# Side-chain swaps in a minibinder for ribonuclease P protein component 2

The target is archaeal ribonuclease P protein component 2, part of the enzyme that trims precursor tRNAs. Its site combines helices with nearby strands and loops, offering both hydrophobic and charged side chains.

Target sequence: MKYRIPKSMRDKKRYLKVRLIAETTFTQDEVRHALWGSLLQLVGDLGASRTQTWVSSWEEEPGEGYVRCAIPAVDTVIVALKLITEMRKSHVTFVIEGVSGTIKSLRNAPDGAKIK

Starting 93-residue minibinder: QNYQDFSDEELSELLGLSLEDVRELRSKEEQGIASLYVPPEPFRIDEEGNPEWNLLLVLRDENSRRVRIEDRLYRIADGRAEIIRSDVIEYEQ

Folding the sequences together gives this model.
């Protein structure tokens, strides 16, 4: 008899709520490229692939979005984001505002009763 | 990874730890429950020519239930390292 873990348990993911502090705006493709490059330098090709990293959405202004990755890769992706210090010759800093299994949980920030 | 090759004394000063605590940290790193990352180049050079350098410390609970990631920015001046910014990310796996 084969024992099988339910697919939903094997494929669980985490979302990172990410903000980019910079003097200019960057597109989702620029963020994805920078993050992938940082991951490659940090853990190599196989390691980067195993993180299952994907920029799920990105708003160029104010420079924020969500990054999805495998549960065991969360620390690696956070470090990879923090190691990105320059994009297009401009200093940047990524800030991780939260980690959750769902984007909904991250959107319900403590002071989210009124957003104006 | 070729992030940084610090002596125990250098890490002791940077992290504010005794030499005994640094050796324990290295033991935890070998076990995969701590990780230290230092980029090969500084974040920037300030107006006085002093490098500002990131140090990232990942600490995992012994049972891997909580993770703490410290991102420290140090200014290196006059042979001393001073923390000028610290960011902490904590989460439960």
């Amino acid at each position: 008899m084969k024992y099988r873990i339910p697919k939903s348990m094997r494929d669980k993911k985490r979302y990172l709520k990410v903000r980019l502090i910079a003097e200019t705006t960057f597109t989702q493709d620029e963020v994805r490229h920078a993050l992938w490059g940082s991951l490659l330098q940090l853990v190599g090709d196989l390691g980067a692939s195993r993180t299952q990293t994907w920029v799920s959405s990105w708003e160029e202004e104010p420079g924020e979005g969500y990054v999805r990755c495998a549960i065991p890769a969360v620390d690696t992706v956070i470090v990879a984001l923090k190691l990105i210090t320059e994009m297009r010759k401009s200093h940047v800093t990524f800030v991780i505002e939260g980690v959750s299994g769902t984007i909904k949980s991250l959107r319900n920030a403590p002071d989210g009763a009124k957003i104006k | 990874q070729n992030y940084q090759d610090f002596s125990d004394e250098e890490l002791s000063e940077l992290l504010g730890l005794s030499l005994e605590d640094v050796r324990e940290l290295r033991s935890k790193e070998e076990q995969g429950i701590a990780s230290l990352y230092v980029p090969p180049e500084p974040f920037r050079i300030d107006e006085e020519g002093n490098p500002e350098w990131n140090l990232l410390l990942v600490l995992r609970d012994e049972n891997s239930r909580r993770v703490r990631i410290e991102d420290r920015l140090y200014r290196i001046a006059d042979g001393r390292a001073e923390i000028i910014r610290s960011d902490v990310i904590e989460y439960e796996q």

All structures and outcomes here are computed predictions, not measurements. Every swap is in the binder, and target residues are marked as such. Each variant is made from and compared with the current lead, initially the starting design.

## P39K

Problem: Lysine replaces proline in strand 1. How does the variant fare?

Solution: It ranks higher and becomes the current lead. Pro39 rests against target Leu83, whereas Lys39 lies along target Lys82 and Thr85 and hydrogen-bonds to the former's backbone. That added reach plausibly outweighs losing the salt bridge from Asp87 to target Lys82.

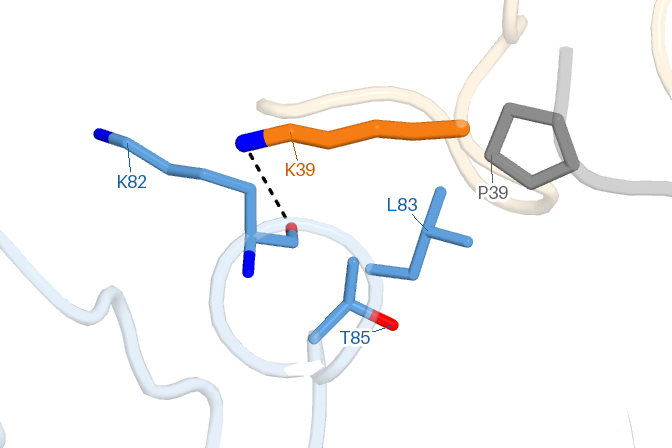
P39K is shown near target Lys82, Leu83 and Thr85, with the old side chain gray, the new one orange and target residues blue. These views use one predicted model apiece and draw its polar contacts as dashes; the text counts only contacts that most of the models share.

## Y37N

Problem: What happens when strand 1 trades a tyrosine for asparagine?

Solution: The swap is computed to be unfavorable. Tyr37 spans target Leu42 and Val79, but Asn37 reaches only the valine. A small polar side chain probably covers this hydrophobic patch less well.

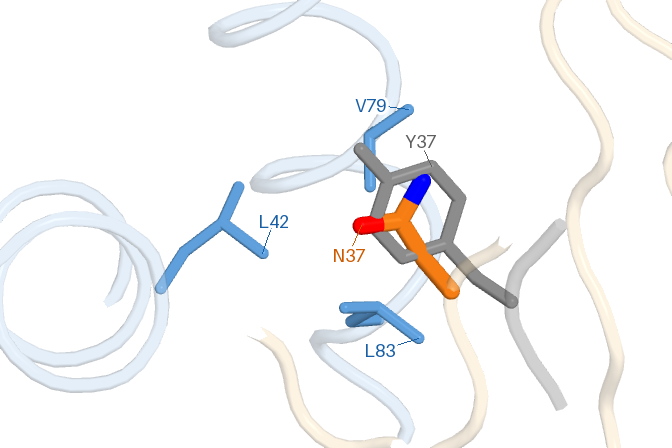
Y37N is shown with target Leu42, Val79 and Leu83.

## Y91R

Problem: Arginine replaces tyrosine in strand 5. What follows?

Solution: The variant scores far below the current lead. Tyr91 nestles against target Val74, Ile78 and Val99 and hydrogen-bonds to the backbone of target Asp75. Arg91 forms a salt bridge with that aspartate but gives up the hydrogen bond and target Ile78 and Val99. The binder repositions, and Arg60 loses its own bridge to the aspartate, so the new charge pair seems poor compensation.

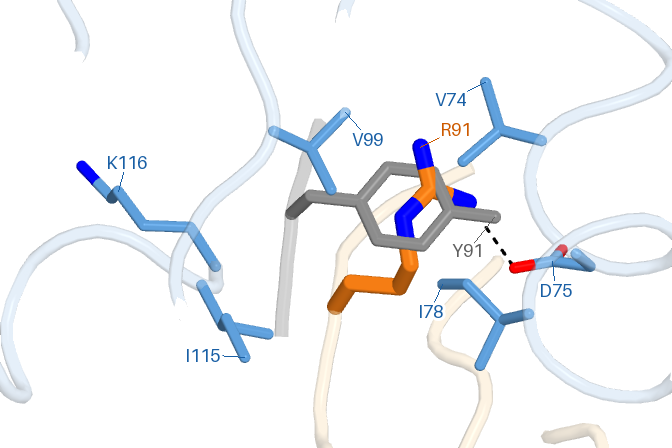
Y91R is shown with target Val74, Asp75, Ile78, Val99 and Lys116.

## P40W

Problem: A loop proline becomes tryptophan. How does this rank?

Solution: It ranks lower. Pro40 only grazes target Leu83, and Trp40 finds no lasting partner, while Lys39 stops resting against target Lys82. The loop may benefit from proline's rigidity.

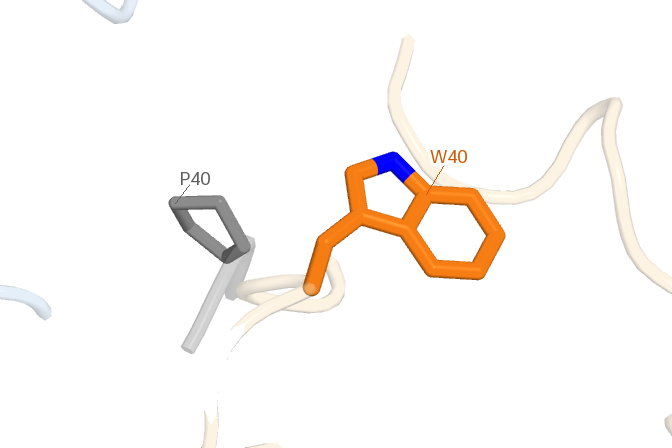
P40W is shown with the old binder overlaid on the new pose and no target residue close enough to draw.

## Y91L

Problem: How does leucine fare at position 91?

Solution: It comes out behind in the prediction. Leu91 still meets target Val74 and Ile78, but misses target Val99 and cannot supply tyrosine's hydrogen bond. Ile89 also leaves target Ile96. Hydrophobicity alone appears insufficient here.

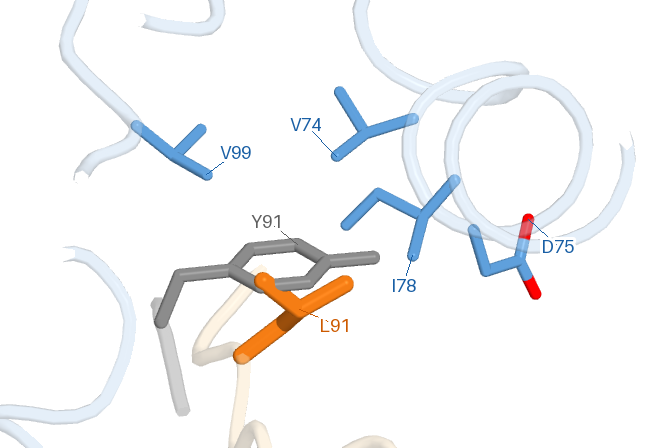
Y91L is shown with target Val74, Asp75, Ile78 and Val99.

## V58Q+I89Q

Problem: Glutamines enter strands 3 and 5. What is the result?

Solution: The pair ranks far lower, and the model cannot place the binder reliably. In the current lead, Val58 skims target Asp75 and Val79, while Ile89 sits against target Ile78 and Ile96. Polar groups may suit this largely hydrophobic surface poorly, though the swaps cannot be judged separately.

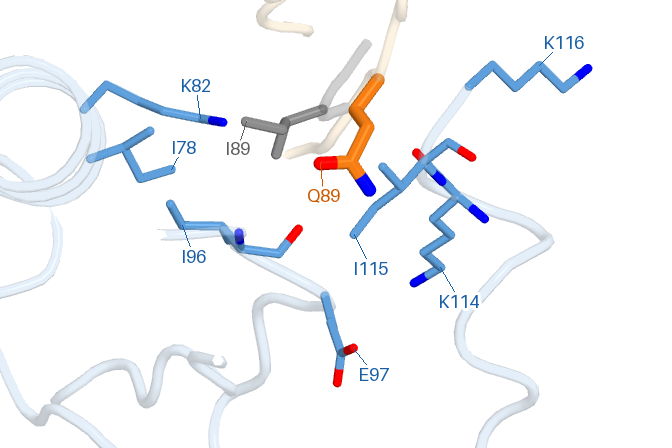
I89Q is shown on the earlier design's pose, near target Ile78, Lys82 and Ile96.

## V58K+I89W+E92D

Problem: Strand 3 gains lysine, and strand 5 gains tryptophan and aspartate. How do they fare?

Solution: They are computed to be strongly unfavorable, again without a trustworthy binding arrangement. Glu92 only brushes target Arg14 beforehand, so a buried charge at 58 or crowding at 89 seems a likelier cause, but neither is isolated.

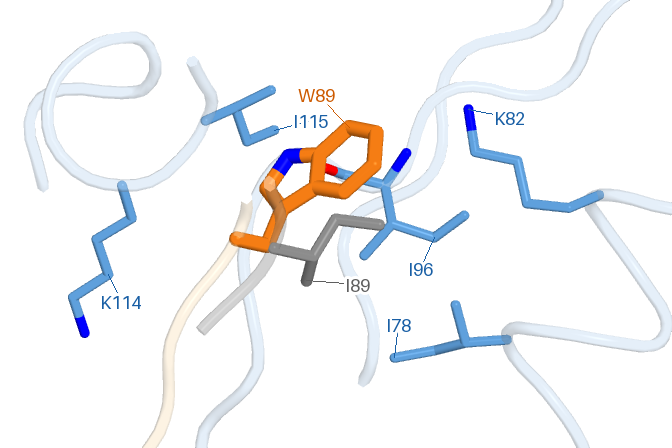
I89W is shown on the earlier design's pose, near target Ile78, Lys82 and Ile96.

## F43S

Problem: Serine replaces phenylalanine in strand 2. What is the effect?

Solution: The variant ranks about level, and the current lead stays. Phe43 leans on target His91, whereas Ser43 meets target Thr85. The aromatic ring apparently contributes little.

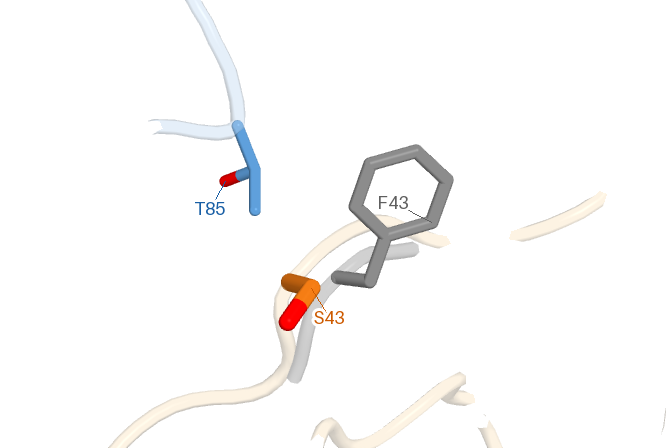
F43S is shown near target Thr85, with the old binder overlaid on the new pose.

## K39D+F43M+D71W

Problem: Strands 1, 2 and 4 each take a swap. Where does the variant land?

Solution: It lands far behind in the prediction, with the binder displaced. Asp39 loses lysine's backbone hydrogen bond and merely grazes target Leu83, while Met43 meets target Thr85. Trp71 touches target Lys82 but cannot keep aspartate's salt bridge. The lost polar links are plausible, unseparated causes.

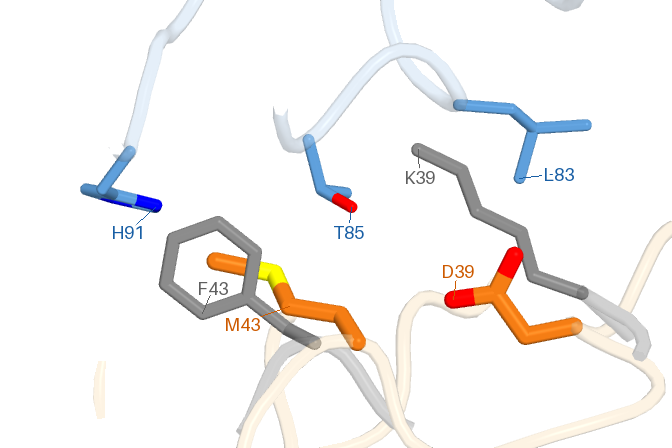
K39D and F43M are shown near target Leu83, Thr85 and His91, with the old binder overlaid on the new pose.

## R85D+S86M

Problem: Neighbors in strand 5 become aspartate and methionine. How does the pair rank?

Solution: It ranks higher and becomes the current lead. Neither position holds a lasting target contact before or after, but Asp87 regains its salt bridge with target Lys82, and Glu92 meets target Lys116. The benefit may be indirect, perhaps through more negative charge near these lysines.

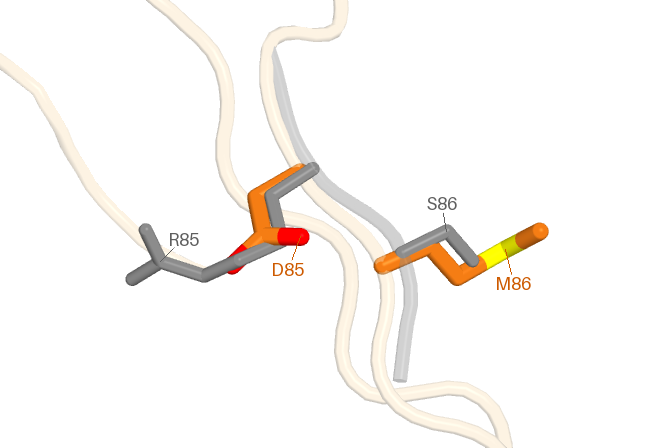
R85D and S86M are shown with no target residue close enough to draw.

## V38A+D71E+V88T

Problem: Modest swaps alter strands 1, 4 and 5. What do they do together?

Solution: They are computed to be favorable, making this the current lead. Ala38 drops valine's faint touch on target Leu83, Glu71 keeps the salt bridge to target Lys82, and Thr88 brushes target Lys116 instead of target Lys114.

The binder settles differently, bringing Tyr3 against target Leu42. Lys39 leaves the like-charged target Lys82 to hydrogen-bond with target Gln41 and rest on target Leu83. Eased repulsion may help, though no single swap can take the credit.

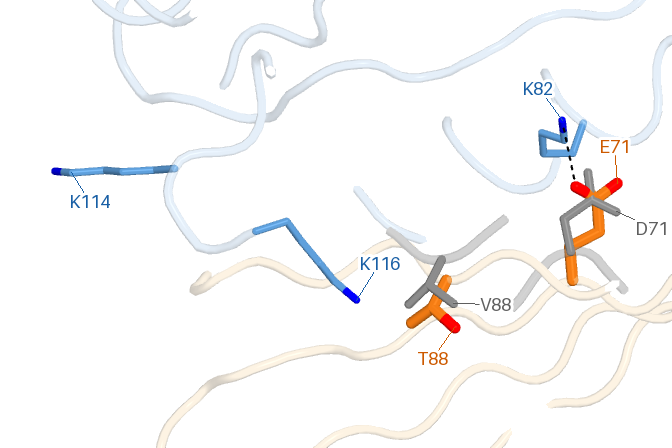
D71E and V88T are shown with target Lys82, Lys114 and Lys116.

## D87Q+T88V

Problem: Strand 5 gains glutamine and returns to valine at 88. What follows?

Solution: The variant scores far below the current lead. Position 87 has no persistent partner before or after, and Val88 loses threonine's light touch on target Lys116. Farther away, Tyr3 leaves target Leu42 and Lys39 leaves target Gln41, suggesting an indirect cost.

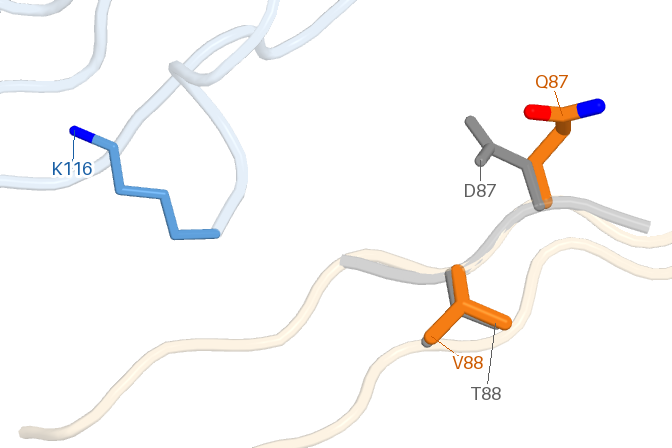
D87Q and T88V are shown with target Lys116.

## N54Y

Problem: Tyrosine replaces asparagine in strand 3. How does it fare?

Solution: It ranks far lower. Asn54 skims target Lys82 and Leu83, whereas Tyr54 reaches target Thr85. The binder moves, and despite new polar links, Tyr3, Phe43 and Val58 lose contacts. The ring may be too bulky for the previous fit.

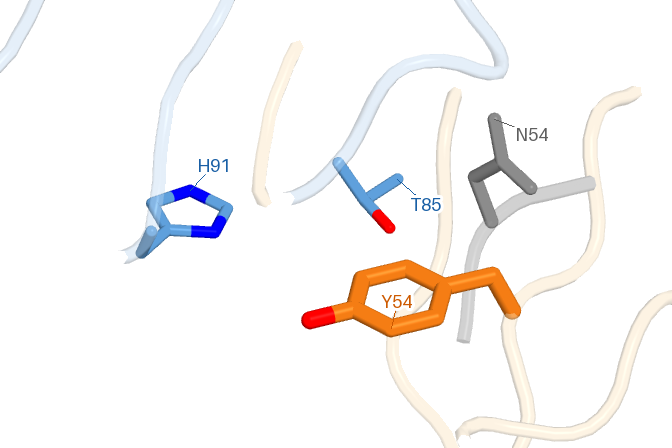
N54Y is shown near target Thr85 and His91, with the old binder overlaid on the new pose.

## R65D+D87Q+T88V

Problem: A charge reversal in strand 4 joins the swaps at 87 and 88. What is the outcome?

Solution: The variant comes out far behind in the prediction. Position 65 stays clear of the target, and Val88 only grazes target Lys114 and Ile115. The binder shifts, again losing its hold on target Gln41 and Leu42. The reversal offers no evident rescue.

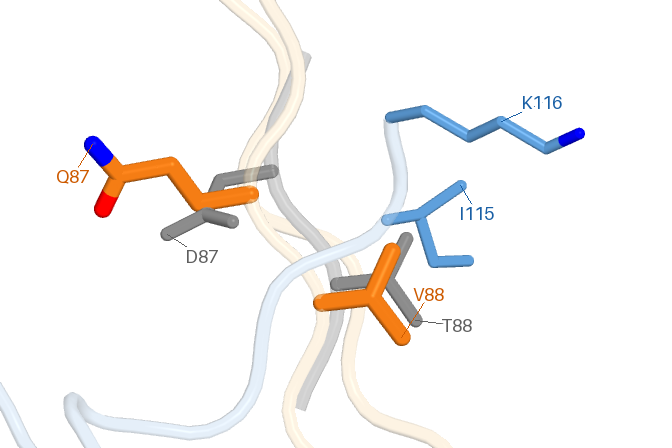
D87Q and T88V are shown with target Ile115 and Lys116.

## D87Q

Problem: What does glutamine at 87 do alone?

Solution: It is computed to be unfavorable. Unlike the unpartnered Asp87, Gln87 brushes target Ile115 and Lys116, but Lys39 loses its hydrogen bond to target Gln41. Aspartate may help through longer-range attraction to nearby target lysines.

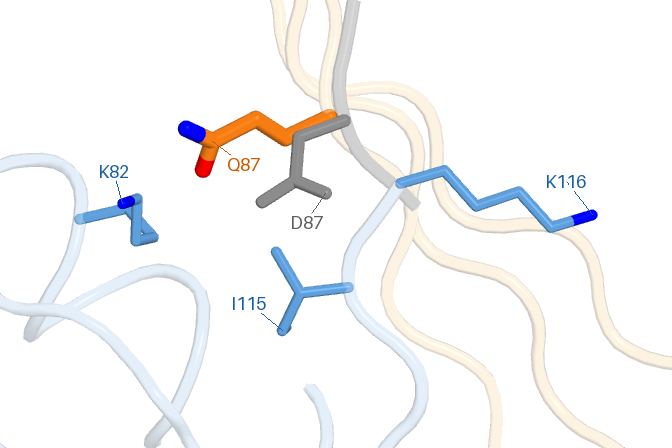
D87Q is shown with target Lys82, Ile115 and Lys116.

## T88V

Problem: What does valine at 88 do alone?

Solution: It ranks far lower, so this swap suffices for a large predicted loss. A methyl replaces threonine's hydroxyl, and the slight contact with target Lys116 disappears, as do those from Tyr3 to target Leu42 and Lys39 to target Gln41. The local contacts do not explain so large an effect.

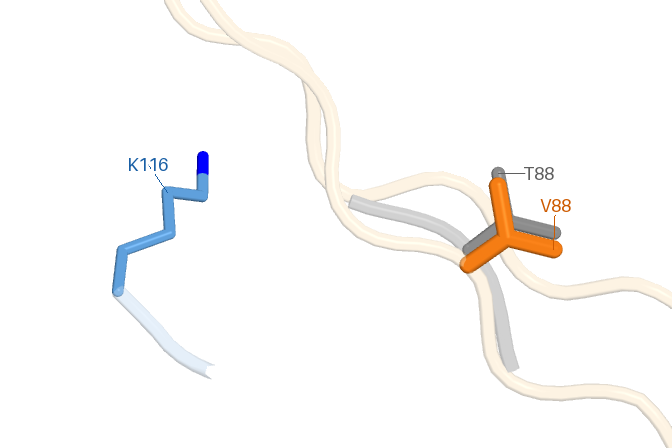
T88V is shown with target Lys116.

## E71T+D87Q

Problem: Acids in strands 4 and 5 become neutral. How does the variant compare?

Solution: It scores far below the current lead. Thr71 touches target Lys82 without glutamate's salt bridge. As the binder shifts, Gln87 hydrogen-bonds to that lysine and the backbone of target Ile96, while the links to target Gln41 and Leu42 go. The drop exceeds that of D87Q alone, suggesting the acid at 71 matters.

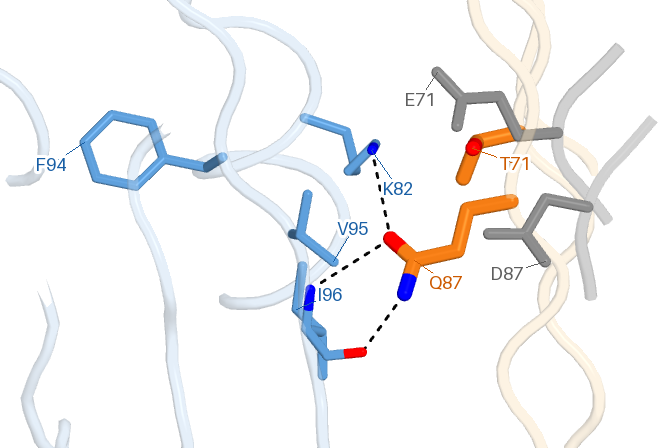
E71T and D87Q are shown with target Lys82, Val95 and Ile96.

## E71T+D87Q+T88V

Problem: What happens when valine at 88 accompanies both neutralizing swaps?

Solution: The combination is computed to be strongly unfavorable. Gln87 makes the same hydrogen bonds, but the salt bridge from 71 is missing, Val88 has no stable partner, and Lys39 leaves target Gln41. The new bonds apparently cannot offset these losses.

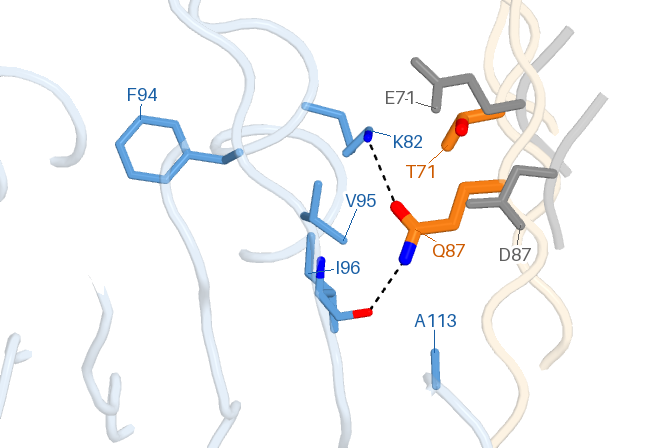
E71T and D87Q are shown with target Lys82, Val95 and Ile96.

## D21L+N54Y

Problem: Leucine in helix 2 joins tyrosine at 54. How do they rank?

Solution: They rank far lower. Position 21 stays off the interface, and Tyr54 now presses against target Leu83, while the links to target Gln41 and Leu42 are lost. Since N54Y alone also falls far behind, tyrosine is the likelier cause.

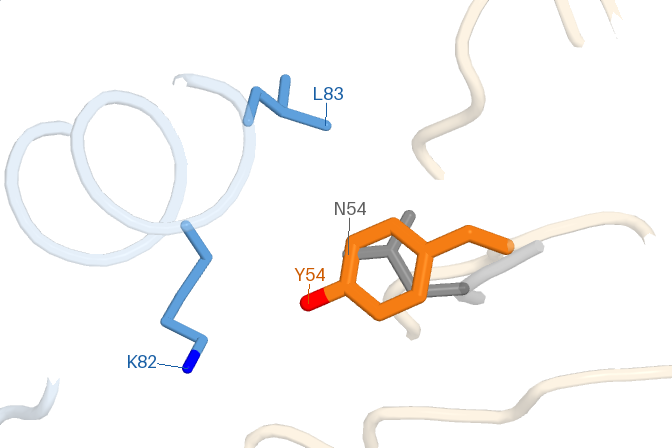
N54Y is shown with target Lys82 and Leu83.

## The final design and what the target wants

The best design carries V38A+P39K+D71E+R85D+S86M+V88T. It ranks far above the start, with a confidently predicted interface.

Final sequence: QNYQDFSDEELSELLGLSLEDVRELRSKEEQGIASLYAKPEPFRIDEEGNPEWNLLLVLRDENSRRVRIEERLYRIADGRAEIIDMDTIEYEQ

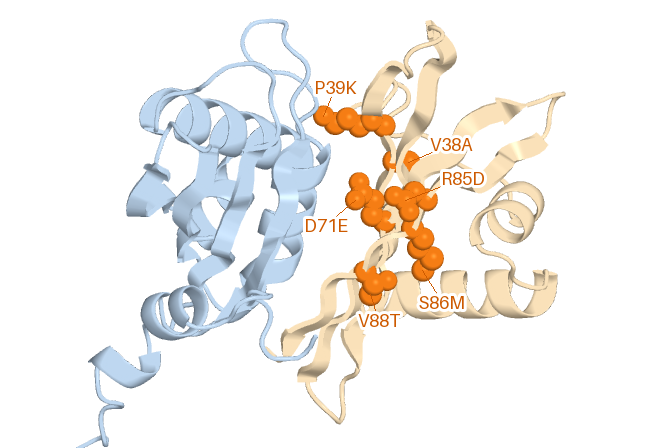
The final complex shows the target in pale blue and the binder in pale orange, with side chains that differ from the start as orange spheres.

The predictions favor broad hydrophobic coverage of the target's helices. Tyr37 covers target Leu42 and Val79, and Tyr91 combines coverage of target Val74, Ile78 and Val99 with a backbone hydrogen bond. Leu56, Val58, Ile69 and Ile89 fill out this surface, although 56 and 69 are never varied, and 58 and 89 change only together.

Around it, the predictions favor matched polar partners: an acid at 71 for target Lys82 and lysine at 39 for target Gln41. Arg60 pairs with target Asp75, and Tyr3 meets target Gln41 and Leu42, though neither is varied. Pro40, Asp87 and especially Thr88 are preferred despite little direct contact, while position 43 tolerates serine.

The predictions argue against asparagine at 37, arginine or leucine at 91, bulky rings at 40 or 54, glutamine at 87, valine at 88 in the final design, and larger or polar replacements at 58 and 89 together.